The target is a DUF2947 domain-containing protein from Gammaproteobacteria.

Target sequence: MKYIPLSEYKHAWVFRHAELTVPAEDLEQIKPLTPTAANDLWRNNISKQGKNPDDLADDDWPMLPLSWDAKGHWQERWESDDAQMPEEIVEELNFNIGWTPETTVYYCIDSDAVIETRWDIFCRHWKNFLFFDDNTILIGRKRKQAVQFHQDGTFDIGVKGTVPSASE

Starting nanobody binder, numbered sequentially along the chain: EVQLVESGGGLVQPGGSLRLSCTASGMDLRRHLTGWYRQAPGNQRELAATINSLGYTYYADSVKGRFTISRDKNTVYLQMNSLKPEDTAVYYCHLSMYPEGGTYTDYWGQGTQVTVSS

Every structure and binding effect described here was computed, and none was measured.

## Mutant 1: Y56R

Binder Tyr56, in CDR2, rested against the target's Trp78 and Phe131. With arginine there, predicted binding was reduced. The model could not place the mutant reliably, perhaps because a flexible, charged chain replaced a ring poorly on that aromatic surface.

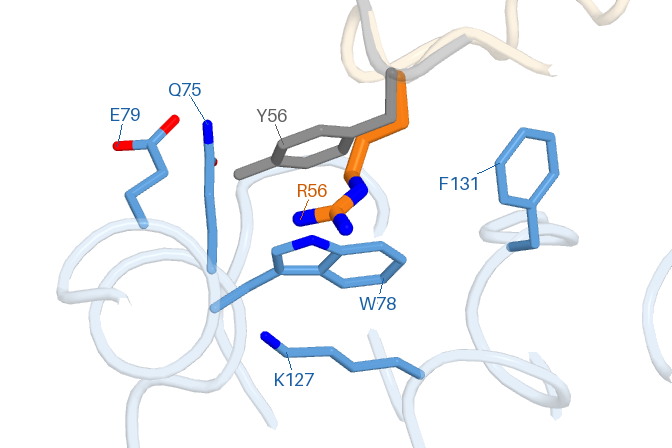
Y56R is laid onto the earlier pose near target Trp78 and Phe131, with the old side chain gray, the new one orange and target residues blue. These views use one predicted model apiece and draw its polar contacts as dashes; the text follows the consensus of the predictions, so the two can differ.

## Mutant 2: Y56E

The same tyrosine, against target Trp78 and Phe131, became glutamate. The calculation disfavored this too, and the pose was again uncertain. Since both charges lost, the site probably preferred an uncharged ring.

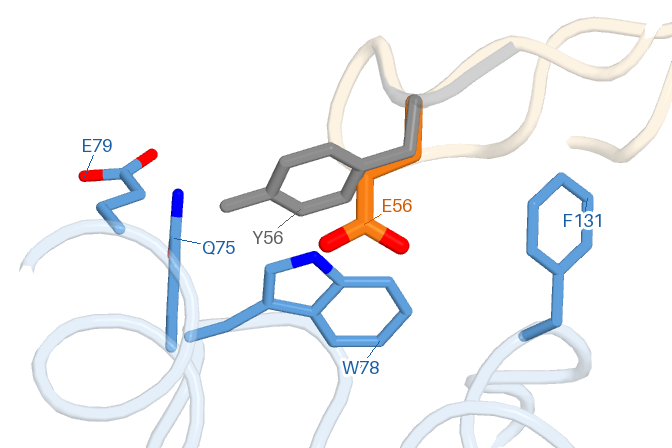
Y56E is laid onto the earlier pose near target Trp78, Glu79 and Phe131.

## Mutant 3: G101H+Y104K

In CDR3, the backbone of Gly101 hydrogen-bonded to target Asp55. Binder Tyr104 bonded to target Asp110 through its backbone, and both touched and bonded to Asp134. The pair was predicted to be harmful. No dependable pose emerged, and neither swap could be blamed alone.

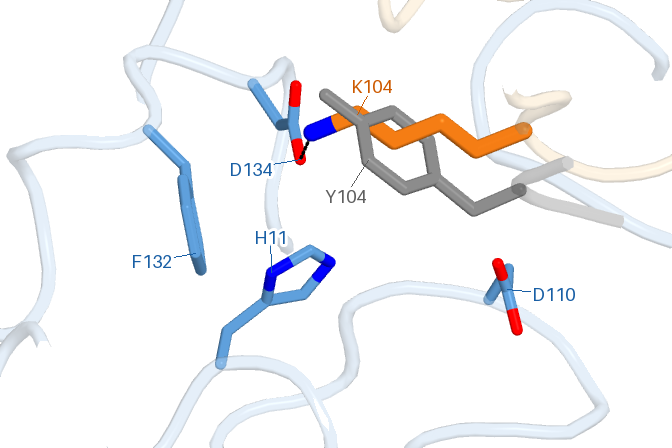
Y104K is shown with target Asp110, Phe132 and Asp134.

## Mutant 4: Y98R

Tyr98, also in CDR3, lay against target Asn52, Pro53, Asp110 and Asp134, and hydrogen-bonded to the backbone of Ile109. Predicted binding improved, and Y98R entered the baseline, the best design so far.

Arginine kept most of those contacts, formed salt bridges with target Asp54 and Asp110, and bonded to the backbone of Asp134. Its positive charge likely suited this cluster of aspartates better than a neutral ring.

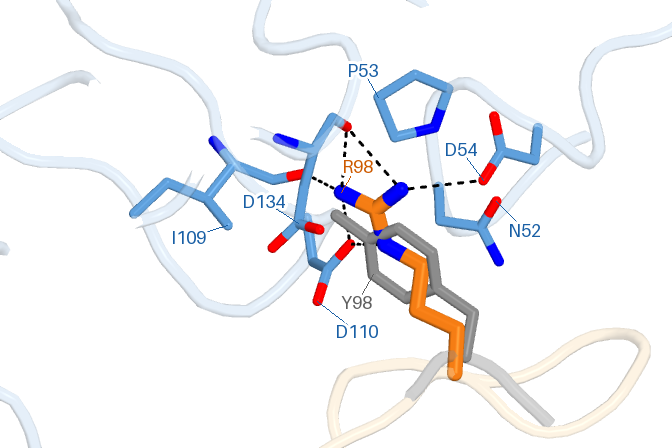
Y98R is shown with target Asp54, Ile109, Asp110 and Asp134.

## Mutant 5: L33I+T103H

Leu33, in CDR1, touched target Trp13 and Phe132. In CDR3, Thr103 touched target Lys51, Asp110 and Asp112, hydrogen-bonding to the last. By the model, this mutant was less likely to bind.

Isoleucine kept leucine's partners, while histidine bonded to target Ser111 instead of Asp112. The salt bridges from binder Arg98 to Asp110 and binder Asp106 to Lys10 disappeared, suggesting that one or both swaps had disturbed CDR3.

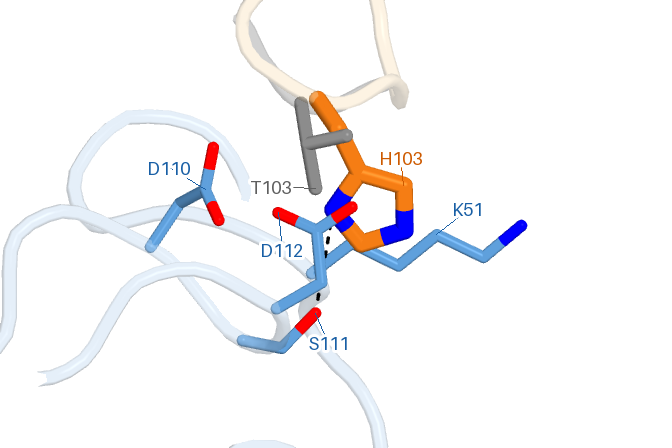
T103H is shown with target Lys51, Asp110, Ser111 and Asp112.

## Mutant 6: L33F

Binder Leu33, beside target Trp13 and Phe132, next became phenylalanine. This was predicted to destabilize the complex severely. The pose was unresolved, but a rigid ring may have been too bulky for the space.

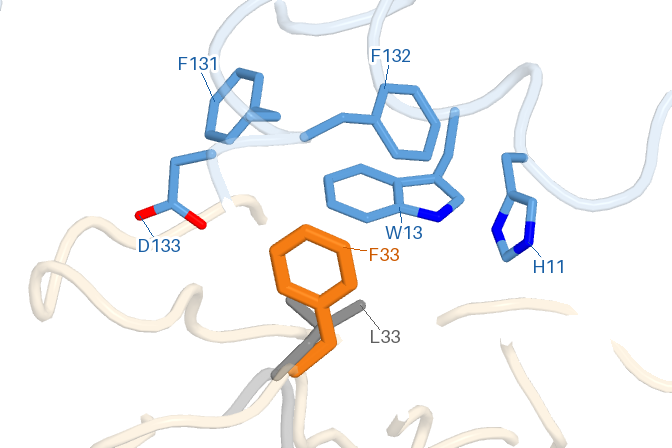
L33F is shown with target Trp13, Phe131 and Phe132.

## Mutant 7: T103G

Glycine removed the side chain with which binder Thr103 met target Lys51, Asp110 and Asp112. Predicted binding fell sharply. No reliable arrangement was found; losing the hydrogen bond to Asp112 and loosening the loop could both have mattered.

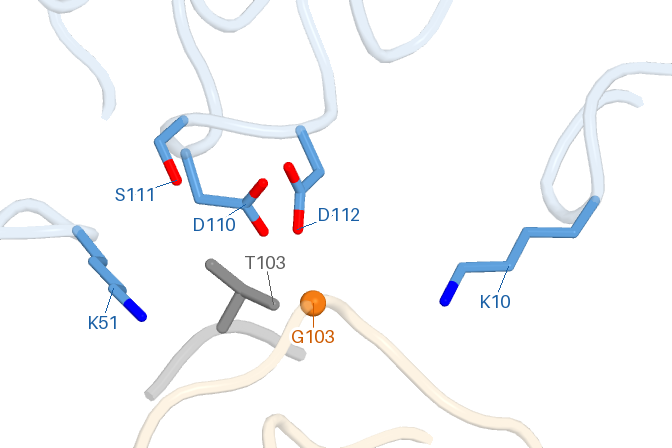
T103G is shown with target Lys51, Asp110 and Asp112.

## Mutant 8: Y58L

Tyr58, in CDR2, sat against target Trp13 and His17. The calculation favored leucine, and Y58L joined Y98R in the baseline.

Leucine kept both partners and also reached target Glu19, Leu20 and Phe131. Binder Leu33 and Thr50 gained contact with Phe131 too, although Leu33 left Trp13 and binder Thr57 lost a backbone bond to His17. The smaller, branched side chain apparently let the nonpolar surfaces settle closer together.

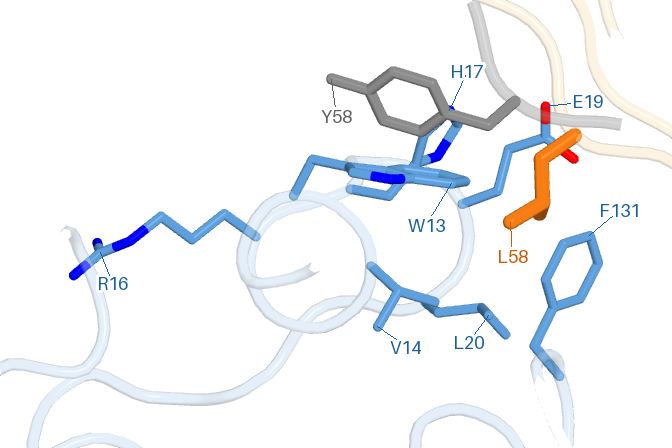
Y58L is shown with target Trp13, His17, Glu19, Leu20 and Phe131.

## Mutant 9: T103N+Y104R

Binder Thr103 still met target Lys51, Asp110 and Asp112. Its neighbor Tyr104 touched target Ile109 and Asp134, hydrogen-bonded to Asp134, and made backbone bonds to Lys10 and Asp110. Together the swaps were predicted to be very harmful.

Asparagine added a bond to target Ser111 but left Lys51. Arginine formed a salt bridge with Asp134 and touched His11 and Phe132, while giving up Ile109 and Lys10. The new charge pair may not have repaid those losses.

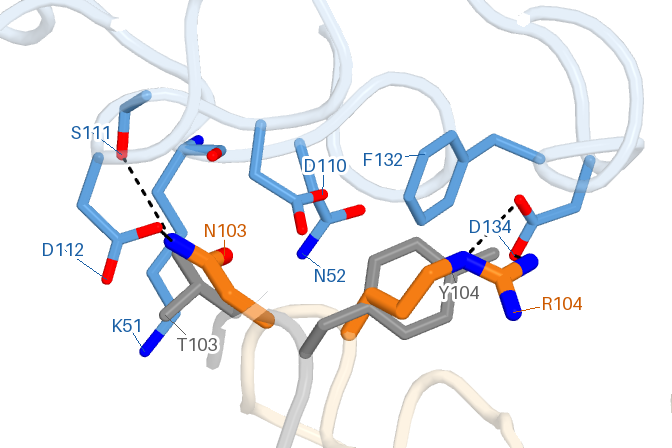
T103N+Y104R is shown with target Ser111, Asp112, Phe132 and Asp134.

## Mutant 10: R31H

Arg31, in CDR1, hydrogen-bonded through its backbone to target Gln151. Histidine reduced predicted binding. It only grazed Gln151, although binder Ser53 gained a bond to target Asp133. The side chain may have influenced where the loop's backbone lay.

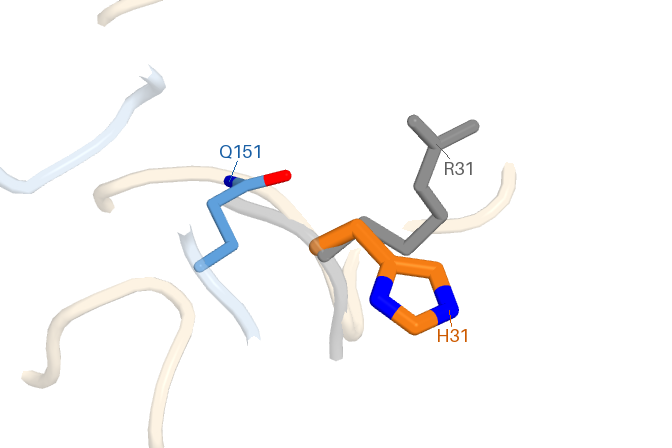
R31H is shown with target Gln151.

## Mutant 11: D106R

Asp106, in CDR3, only brushed target Lys10 and His11 in this baseline. Reversing its charge was strongly disfavored by the calculation.

Arginine leaned on His11, while distant contacts vanished, including the bond from binder Arg31 to target Gln151. Repulsion from Lys10, the aspartate's salt-bridge partner in the starting design, may have shifted the binder.

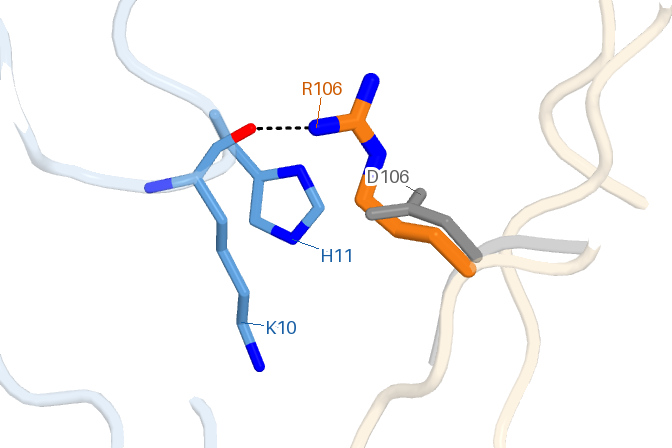
D106R is shown with target Lys10 and His11.

## Mutant 12: L33Q

Binder Leu33, now against target Phe131 and Phe132, became glutamine. The model rated this mutant much less likely to bind and gave no trustworthy pose. Taken with L33F, this suggested that the site needed both leucine's nonpolar character and its modest size.

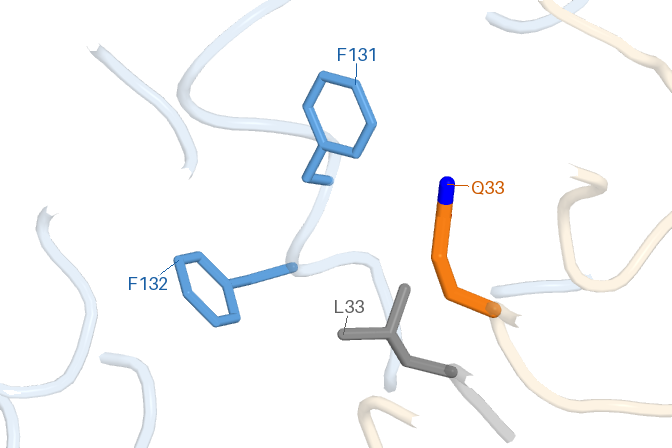
L33Q is shown with target Phe131 and Phe132.

## Mutant 13: Y59F

Tyr59, in CDR2, made backbone hydrogen bonds to target His17 and Glu19. Predicted binding was essentially unchanged, and the baseline kept tyrosine. Phenylalanine preserved both bonds, so the hydroxyl seemed dispensable.

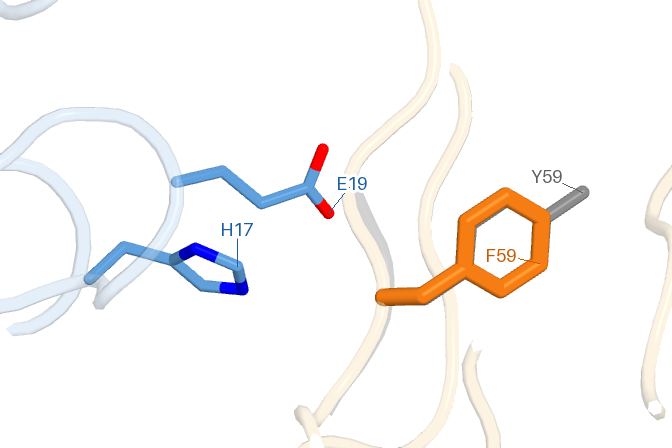
Y59F is shown with target His17 and Glu19.

## Mutant 14: T50S

Thr50, in CDR2, nestled against target Trp13 and Phe131. Serine was predicted to destabilize the complex greatly.

It left Trp13 and scarcely reached Phe131. Binder Leu33 lost target Phe132, binder Leu58 lost Trp13, and binder Asn52 lost its bond to the Phe131 backbone. Threonine's methyl group probably filled a gap on which the surrounding packing depended.

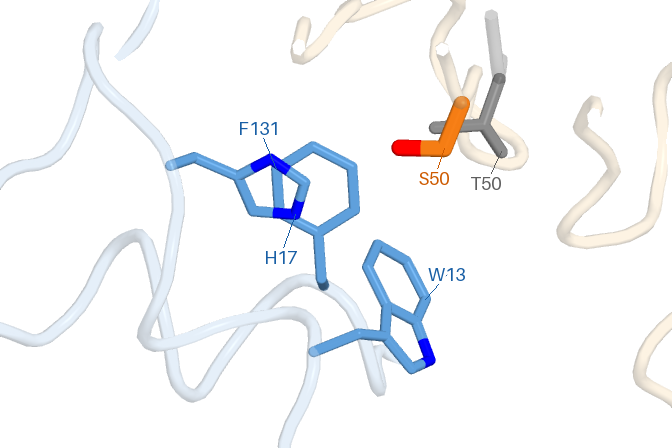
T50S is shown with target Trp13, His17 and Phe131.

## Mutant 15: G102R+T103N

In CDR3, the backbone of Gly102 bonded to target Asn52, while Thr103 touched target Lys51, Asp110 and Asp112 and bonded to the last. The pair was predicted to be helpful, and both swaps entered the baseline.

Arginine kept the backbone bond without forming a salt bridge. Asparagine retained threonine's contacts and added bonds to target Asn52 and Ser111, although binder Tyr104 lost its bond to Asp134. An amide both donates and accepts hydrogen bonds, which plausibly suited this polar loop. Still, T103N had lost when paired with Y104R, and neither of the present swaps was tested alone.

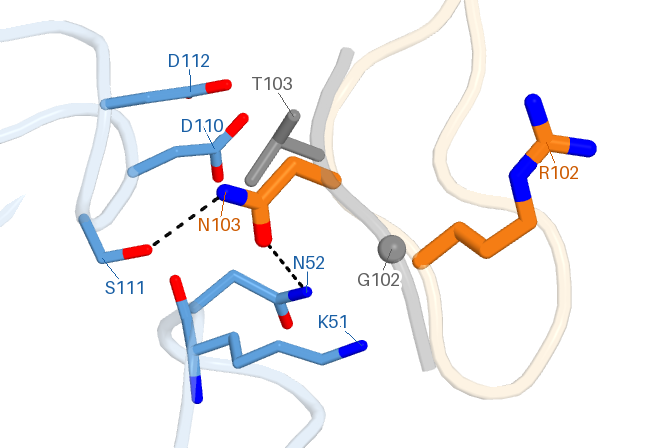
G102R+T103N is shown with target Lys51, Asn52, Ser111 and Asp112.

## Mutant 16: T57Y+S96T

Thr57, in CDR2, lay just within reach of target Glu19 and Phe131, and Ser96, in CDR3, skimmed target His11. The calculation heavily disfavored the pair.

Tyrosine remained peripheral, threonine met target Phe132, and binder Asp106 lost the salt bridge it had regained with Lys10. These small changes did not clearly explain so large a drop.

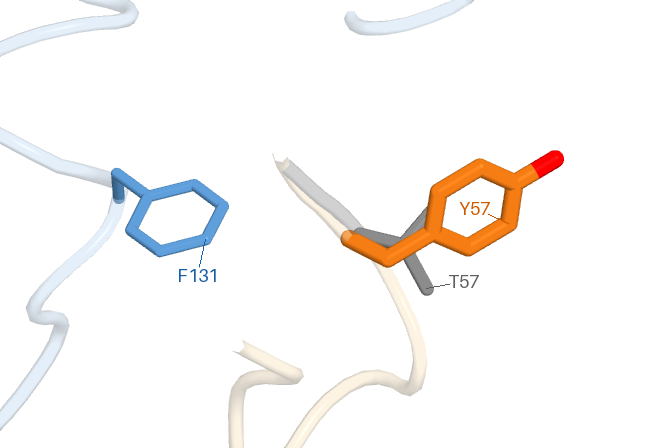
T57Y is shown with target Phe131.

## Mutant 17: S53E+T57P

In CDR2, Ser53 had only slight contact with target Asp133 and Gln151, as did Thr57 with Glu19 and Phe131. Predicted binding was greatly reduced. The pose was uncertain; glutamate could have repelled Asp133, or proline could have distorted the binder's backbone.

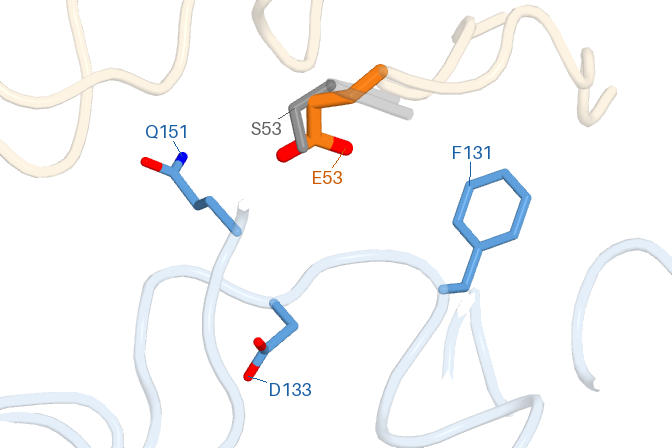
S53E is shown with target Phe131, Asp133 and Gln151.

## The resulting design

The best design carried Y58L+G102R+T103N together with Y98R. Its predicted binding was much improved over the start, and its interface was modelled with confidence.

Final sequence: EVQLVESGGGLVQPGGSLRLSCTASGMDLRRHLTGWYRQAPGNQRELAATINSLGYTLYADSVKGRFTISRDKNTVYLQMNSLKPEDTAVYYCHLSMRPEGRNYTDYWGQGTQVTVSS

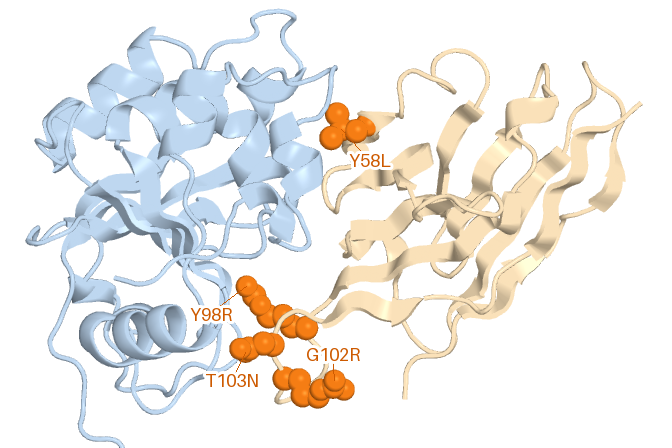
The final complex is shown with the target pale blue, the binder pale orange and the side chains that differ from the start as orange spheres.

## What the target wanted

Against the target's Trp13, Phe131 and Phe132, the predictions favored closely fitted nonpolar groups: binder Leu33, Leu58 and the methyl of Thr50. They also preferred tyrosine at binder position 56, beside target Trp78. Position 59 worked through its backbone and accepted either ring tested.

Along the target's acidic loops, they favored binder Arg98 among Asp54, Asp110 and Asp134. Position 103 suited a compact hydrogen-bonding side chain facing target Asp112, with asparagine favored in combination with Arg102. The best design also kept binder Tyr104 against Asp134, Asp106 opposite Lys10 and Arg31 near Gln151.

The calculations argued against charge at binder position 56, extra bulk or polarity at 33, trimming 50 or 103, and positive charge at 106. Nearby aspartates did not guarantee that a basic residue would help, since both mutants with one at position 104 were disfavored, though each carried another swap.